The binder covers a mostly helical face of Imm6, the immunity protein of a predicted polymorphic toxin system from Flavobacterium. On this face, hydrophobic side chains lie among many acidic residues and a few lysines. The binder is a helical miniprotein of 63 residues.

Target sequence: MNLKLIKTEHNYDLALERINILSKAKLNINDTNELNTLVKLVEEYEQIHYPFSKIDVIDRIKYMPEENKVLLLLVLSQQIVPKLSQKQDQNIAQQALDLCWTWMQTQNDIGEYLYNILDDENSKGITIIQEMSEINKDKMAWDCIIDAVAYTSRKAYEKTGANFFPEPIALVDDTLINHFIECYSKCIPKYVEYINKIEYYLNDYKIDRNKTLKDQILNQLIF

Starting binder: MFPDDMSIREFVRRVREETDLDDEEILQRVLAVFVERQREHGEKGPTGRIGREASEIIEEERR

This is the structural model for those sequences.
């Protein structure tokens, strides 16, 4: 039995610092044994106190059904909208997300329309709004909105069998979701917990075509 | 997170291909990279799990 279990956050931090030192040093046999023991002890603490990590979340999302990937991004983005500092920006973000929700509901041919919201020919697109923002937190929140809209636009183009895409949409793949989660994590400290709840709900979700999809899903998710 | 969003397995394989490190040195490299990236982001966990998984992968793919 190992009697040196890590029981406090302070001792966990000390163990992590020791692992960091040992990972960069030339080790003798005693140091090698210490490193391997510390790895085991910190894992035991982590399983209790940090059971679901960012890496675990990203891996699970990779294997979600594609419809659920879009729904995940839209649900998470609804929490991002109030993080934008300006009410006008919140309204713009919500309007863009509502078009994405409409696409999920109706599968209409709006891939190009969604792209134009991001990169409007009159320089009024969301990417310009983000670029002109003076607030760094708003830039992270806008990244989430942009990623969600771009991912939805790509899927809408694919649904219609499009032969070509605007170059920024042509480059969209699931690595955009990784970028979304990174930006989301900087806006939402409990991101792991929220993503886990949404994933759990979406695995058992049954679409009721007689109800508005957005309201159906958001009414079931209490954060 | 490992460079270029690669998995632990891909990182171990690349280190074996690009260096002469032995199994313990590969484990050290995995931990050093992972811990450094977590410190940059101010996040904790799952250092222990990454170390265990790296050890398992290293043993599976021993030359």
């Amino acid at each position: 039995m190992n009697l040196k279990l890590i029981k406090t956050e302070h001792n966990y931090d000390l163990a992590l610092e020791r692992i960091n030192i040992l990972s960069k040093a030339k080790l003798n046999i005693n140091d090698t044994n210490e490193l391997n023991t510390l790895v085991k002890l910190v894992e035991e603490y982590e399983q209790i106190h940090y059971p679901f990590s960012k890496i675990d979340v990203i891996d699970r999302i990779k294997y979600m059904p594609e419809e659920n990937k879009v729904l995940l991004l839209l649900v998470l983005s609804q929490q991002i909208v109030p993080k934008l500092s300006q009410k006008q920006d919140q309204n713009i973000a919500q309007q863009a997300l509502d078009l994405c929700w409409t696409w999920m509901q109706t599968q209409n041919d709006i891939g190009e329309y969604l792209y134009n919201i991001l990169d409007d020919e009159n320089s009024k697109g969301i990417t310009i709004i983000q670029e002109m923002s003076e607030i760094n937190k708003d830039k992270m929140a806008w990244d989430c909105i942009i990623d969600a809209v771009a991912y939805t636009s790509r899927k809408a183009y694919e649904k219609t069998g499009a032969n070509f895409f605007p170059e920024p949409i042509a480059l969209v793949d699931d690595t955009l979701i990784n970028h979304f989660i990174e930006c989301y994590s900087k806006c939402i400290p409990k991101y792991v917990e929220y993503i886990n709840k949404i994933e759990y709900y979406l695995n058992d979700y049954k679409i009721d075509r007689n109800k508005t999809l957005k309201d159906q899903i958001l009414n079931q998710l209490i954060f | 997170m490992f460079p270029d969003d690669m998995s632990i397995r891909e990182f171990v394989r690349r280190v074996r291909e690009e260096t002469d490190l032995d199994d313990e040195e590969i484990l050290q490299r995995v931990l050093a990279v992972f811990v450094e990236r977590q410190r940059e982001h101010g996040e904790k966990g799952p250092t222990g799990r990454i170390g265990r998984e790296a050890s398992e992968i290293i043993e599976e793919e021993r030359r």

All structures and binding effects described here come from computation, not from experiment. Each variant is compared with the parent, the best design up to that point.

## Proline in place of Asp5

Binder Asp5 lies in a loop near the N-terminus and has no lasting contact with the target. With proline there, predicted binding is reduced. Proline makes no stable contact either, so the interface does not explain the result. The substitution is not kept.

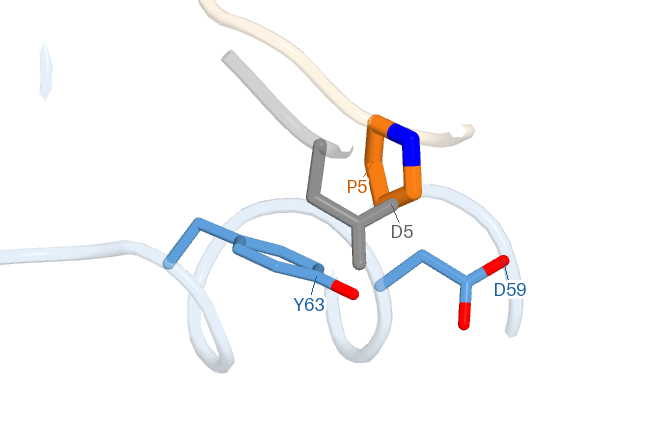
Proline (orange) in place of Asp5 (gray) near target Asp59 and Tyr63 (blue), with the old binder overlaid on the new pose. Dashes in these pictures mark polar contacts in a single prediction; the text follows the consensus of the predictions, so the two can differ.

## Isoleucine in place of Gln28

Gln28, in the binder's second helix, hydrogen-bonds to the backbone of target Leu22 and Ala25 and rests against Ser23 and Leu27. Isoleucine is predicted to destabilize the complex greatly and is dropped. No reliable binding arrangement emerges; a bulky nonpolar group may be a poor neighbor for this stretch of polar backbone.

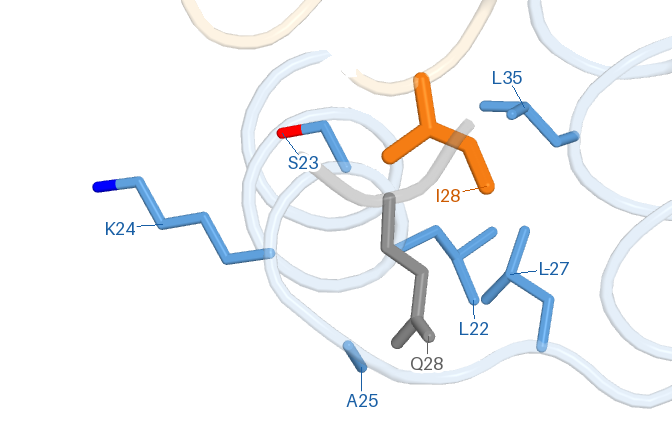
Isoleucine in place of Gln28, with target Leu22, Ser23, Ala25 and Leu27.

## Arginine in place of Lys44

From the loop between the binder's second and third helices, Lys44 forms salt bridges with target Glu9 and Asp13 and lies against Tyr12 and Tyr50. The arginine variant is inferior by the score and is not retained. Arginine preserves all these contacts and adds a hydrogen bond to Tyr50, so the contacts offer no reason for the decline.

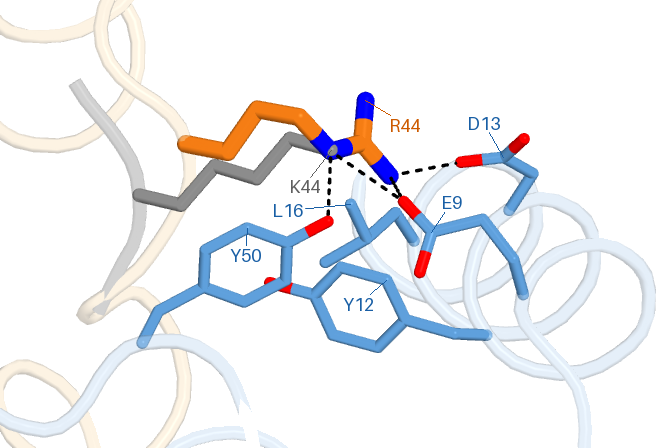
Arginine in place of Lys44, with target Glu9, Tyr12, Asp13 and Tyr50.

## Valine in place of Leu31

Leu31, in the binder's second helix, makes a hydrophobic contact with target Leu35. Valine sharply reduces predicted binding, and leucine stays. The variant cannot be placed on the target with confidence. Valine is shorter and less favorable in helices, so it may fail to reach Leu35 or may weaken the helix.

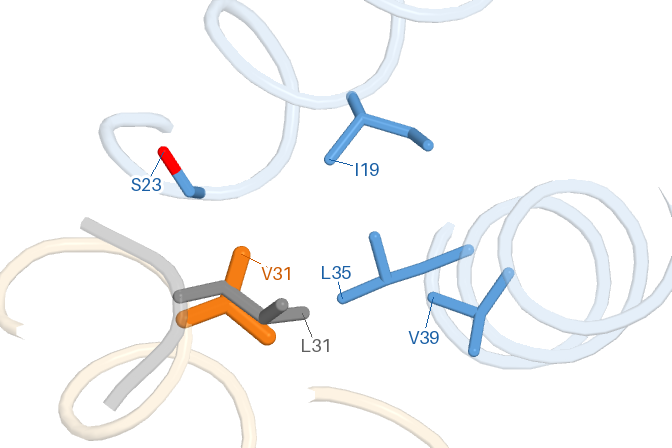
Valine in place of Leu31, with target Ile19, Ser23, Leu35 and Val39.

## Methionine in place of Gln28

Methionine is similar in length to the binder's glutamine, whose amide bonds to the backbone of target Leu22 and Ala25. Predicted binding is reduced, so the parent stands. Methionine still touches Ser23 and Leu27 but makes neither hydrogen bond. It may cover the polar backbone while offering it nothing in return.

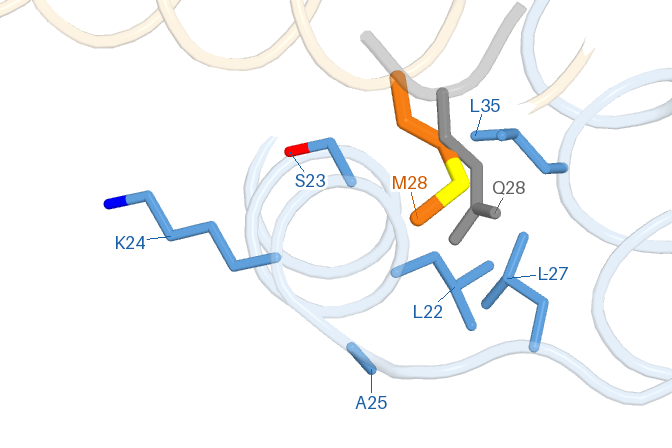
Methionine in place of Gln28, with target Leu22, Ser23, Ala25 and Leu27.

## Leucine in place of Gln28

Here leucine replaces the binder glutamine that sits against target Ser23 and Leu27 and bonds to the nearby backbone. This variant is far inferior by the score and is discarded. As with isoleucine, its placement is uncertain. Nonpolar bulk again seems unwelcome, and rigid branched shapes may be harder to accommodate than flexible methionine.

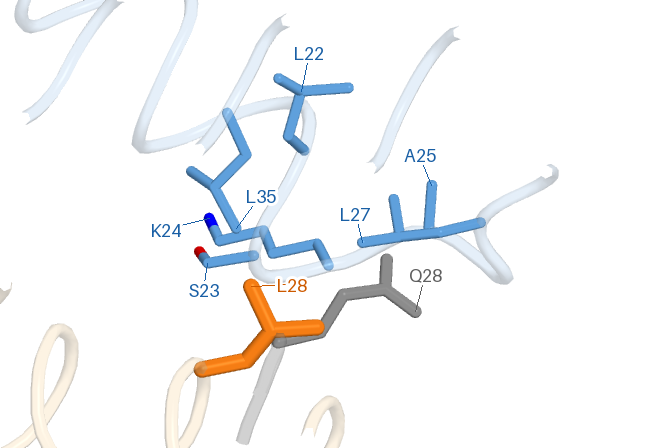
Leucine in place of Gln28, with target Leu22, Ser23, Ala25 and Leu27.

## Leucine in place of Gly48

Gly48, near the start of the binder's third helix, makes a hydrogen bond through its backbone to target Glu46. Leucine is predicted to destabilize the complex severely, and glycine remains. No dependable model of the complex results. Glycine probably lets the helix approach the target closely, leaving no room for a large side chain.

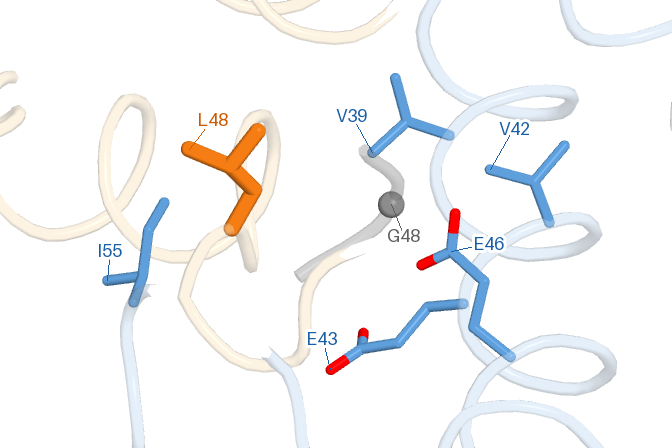
Leucine in place of Gly48, with the variant overlaid on the earlier design's pose beside target Val39, Val42, Glu43, Glu46 and Ile55.

## Tyrosine in place of Gln28

An aromatic ring now replaces the binder amide that bonds to the backbone of target Leu22 and Ala25. Predicted binding is reduced, and the substitution is set aside. Tyrosine keeps contact with Ser23 and Leu27, reaches Leu35 and hydrogen-bonds to Thr32, while binder Glu25 gains a salt bridge with target Lys26. These gains apparently do not offset having a large ring beside a backbone that has lost its partner.

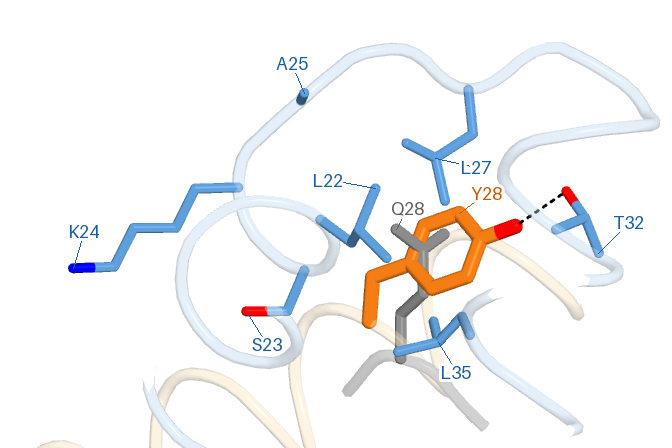
Tyrosine in place of Gln28, with target Ser23, Leu27, Thr32 and Leu35.

## Threonine in place of Gln28

Threonine is polar, like the binder glutamine that bonds to target Leu22 and Ala25, but shorter. Predicted binding is essentially unchanged, and the parent keeps Gln28. Threonine touches Ser23 and Leu27 without either backbone hydrogen bond, so those bonds are not indispensable. Taken together, the variants here suggest that a modest polar side chain fits, perhaps by bonding to the backbone or leaving it open to water, whereas larger hydrophobic ones do not.

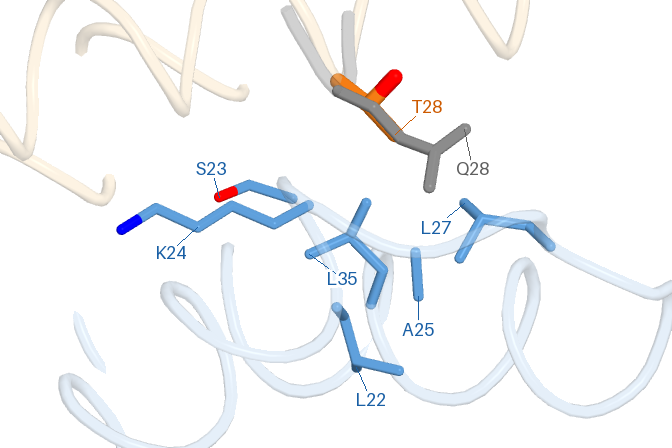
Threonine in place of Gln28, with target Leu22, Ser23, Ala25 and Leu27.

## Serine in place of Glu24

Glu24, early in the binder's second helix, leans on target Thr32. With serine, predicted binding is improved, and this variant becomes the parent. Serine only grazes Thr32, so no new contact accounts for the gain. Removing a negative charge with no salt-bridge partner from beside an acidic target may be what helps.

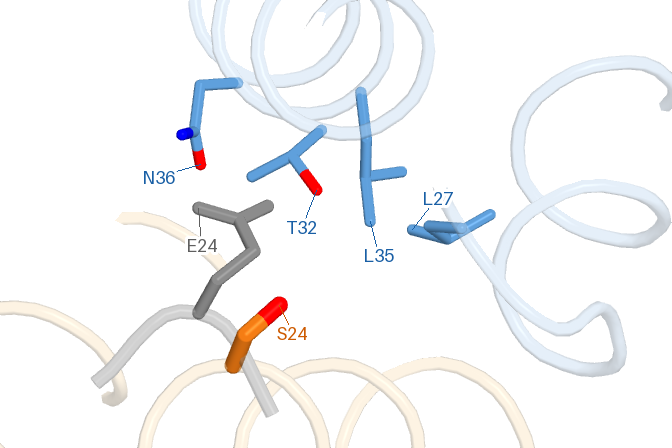
Serine in place of Glu24, with target Leu27, Thr32, Leu35 and Asn36.

## Phenylalanine in place of Lys44

This substitution puts an uncharged ring where the binder's lysine pairs with target Glu9 and Asp13 and meets Tyr12 and Tyr50. It is predicted to destabilize the complex and is not carried forward. Phenylalanine merely brushes target Phe52, and the binder shifts. Binder Pro46 and Arg49 gain contacts with target Glu46, but binder Val35, Gly45 and Arg49 lose theirs with target Asn20, Tyr12 and Glu43, respectively. Lysine's salt bridges probably help anchor the loop, although the arginine variant suggests that charge is not the whole requirement.

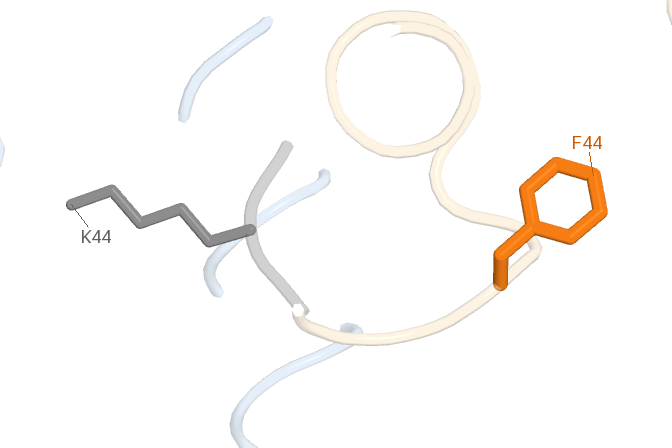
Phenylalanine in place of Lys44, with the old binder overlaid on the new pose and no target residue near enough to draw.

## Aspartate in place of Glu36

Glu36, in the binder's second helix, makes only glancing contact with target Lys24. The aspartate variant is superior by the score and becomes the parent, carrying Ser24 with it. Asp36 forms a salt bridge with Lys24, and binder Ala32 settles against the same lysine. Since the charge is the same, the gain likely comes from the shorter side chain positioning its carboxylate better.

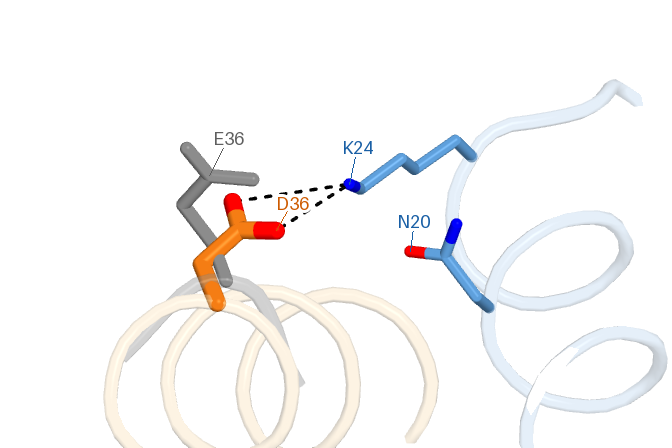
Aspartate in place of Glu36, with target Asn20 and Lys24.

## Glycine in place of Val35

Val35, also in the binder's second helix, rests on target Asn20. Predicted binding is greatly reduced by glycine, so valine stays. Gly35 has no persistent target contact. Binder Arg39 trades its salt bridge with target Glu17 for a hydrogen bond to Asn20, close to the positive charge of Lys24, and binder Arg49 loses its packing against target Glu43. Glycine probably leaves a gap and loosens the helix, disturbing contacts beyond its own.

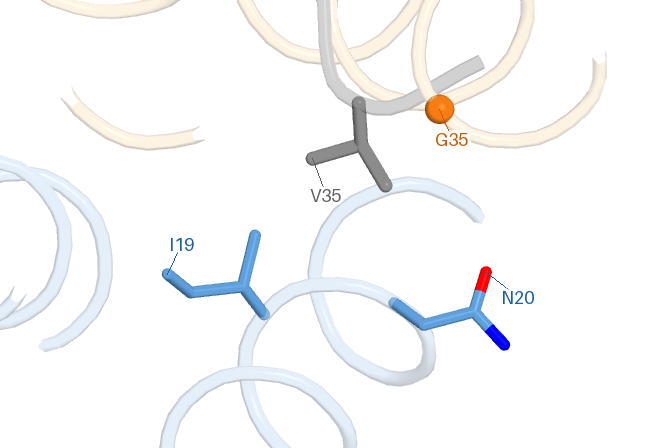
Glycine in place of Val35, with target Ile19 and Asn20.

## Aspartate in place of Arg39

In the current parent, Arg39 of the second helix forms a salt bridge with target Glu17. Reversing its charge is predicted to destabilize the complex strongly, and arginine is retained. Asp39 holds no contact with the target. It likely costs the salt bridge and adds repulsion from the acidic surface.

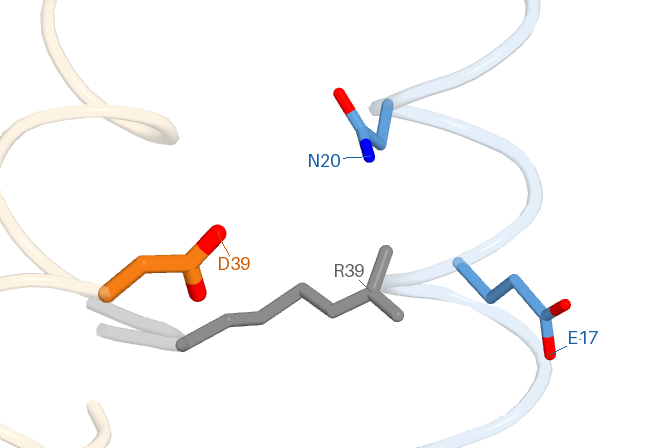
Aspartate in place of Arg39, with target Glu17 and Asn20.

## Tyrosine in place of Arg52

Arg52, in the binder's third helix, lies along target Glu43 and forms a salt bridge with it. By the score, the tyrosine variant is far inferior, and it is not kept. Tyrosine only skims target Val39 and Glu43, and the binder moves: its Arg49 gains a backbone hydrogen bond to target Glu46 but no longer packs against Glu43. The lost charge pair probably helped seat this helix.

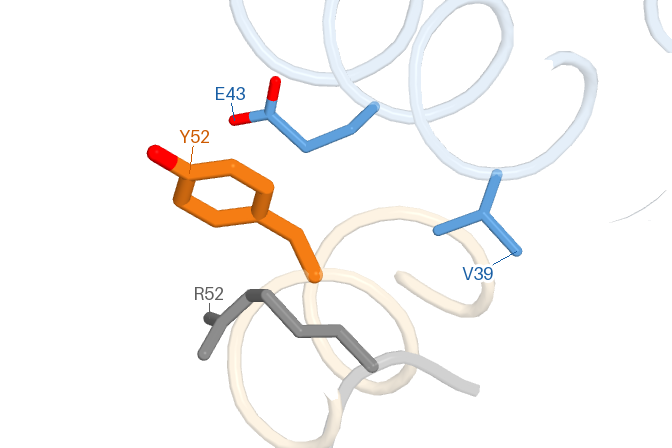
Tyrosine in place of Arg52, with target Val39 and Glu43.

## The final design

The best design has serine in place of Glu24 and aspartate in place of Glu36. Its predicted binding is much improved over the start, and its interface is modelled with confidence.

Final binder: MFPDDMSIREFVRRVREETDLDDSEILQRVLAVFVDRQREHGEKGPTGRIGREASEIIEEERR

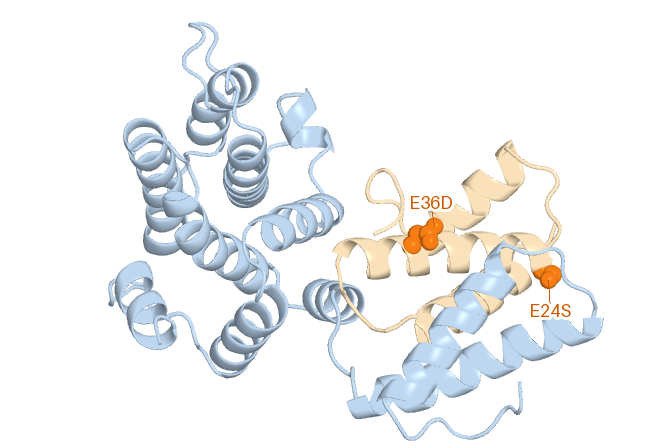
The whole final complex, with the target pale blue, the binder pale orange and the side chains that differ from the start as orange spheres.

## What the target wants from a binder

The predictions favor positive side chains facing the target's acids: binder Arg39 at Glu17, Arg52 at Glu43, and Lys44 at Glu9 and Asp13, where lysine does better than arginine. Binder Arg49 also pairs with target Asp56 and Asp59, though it is untested. Opposite target Lys24, a short acid at binder position 36 is preferred.

They also favor close packing, with binder Leu31 against target Leu35, binder Val35 against target Asn20, and glycine at binder position 48 beside target Glu46. Binder position 28 suits glutamine or threonine, and position 24 suits serine over glutamate.

The changes to avoid in the binder, by these predictions, are large hydrophobic residues at 28, bulk at 48, smaller side chains at 31 or 35, loss of positive charge at 39, 44 or 52, and proline at 5. Extra contacts alone do not ensure better predicted binding, as Arg44 and Tyr28 show.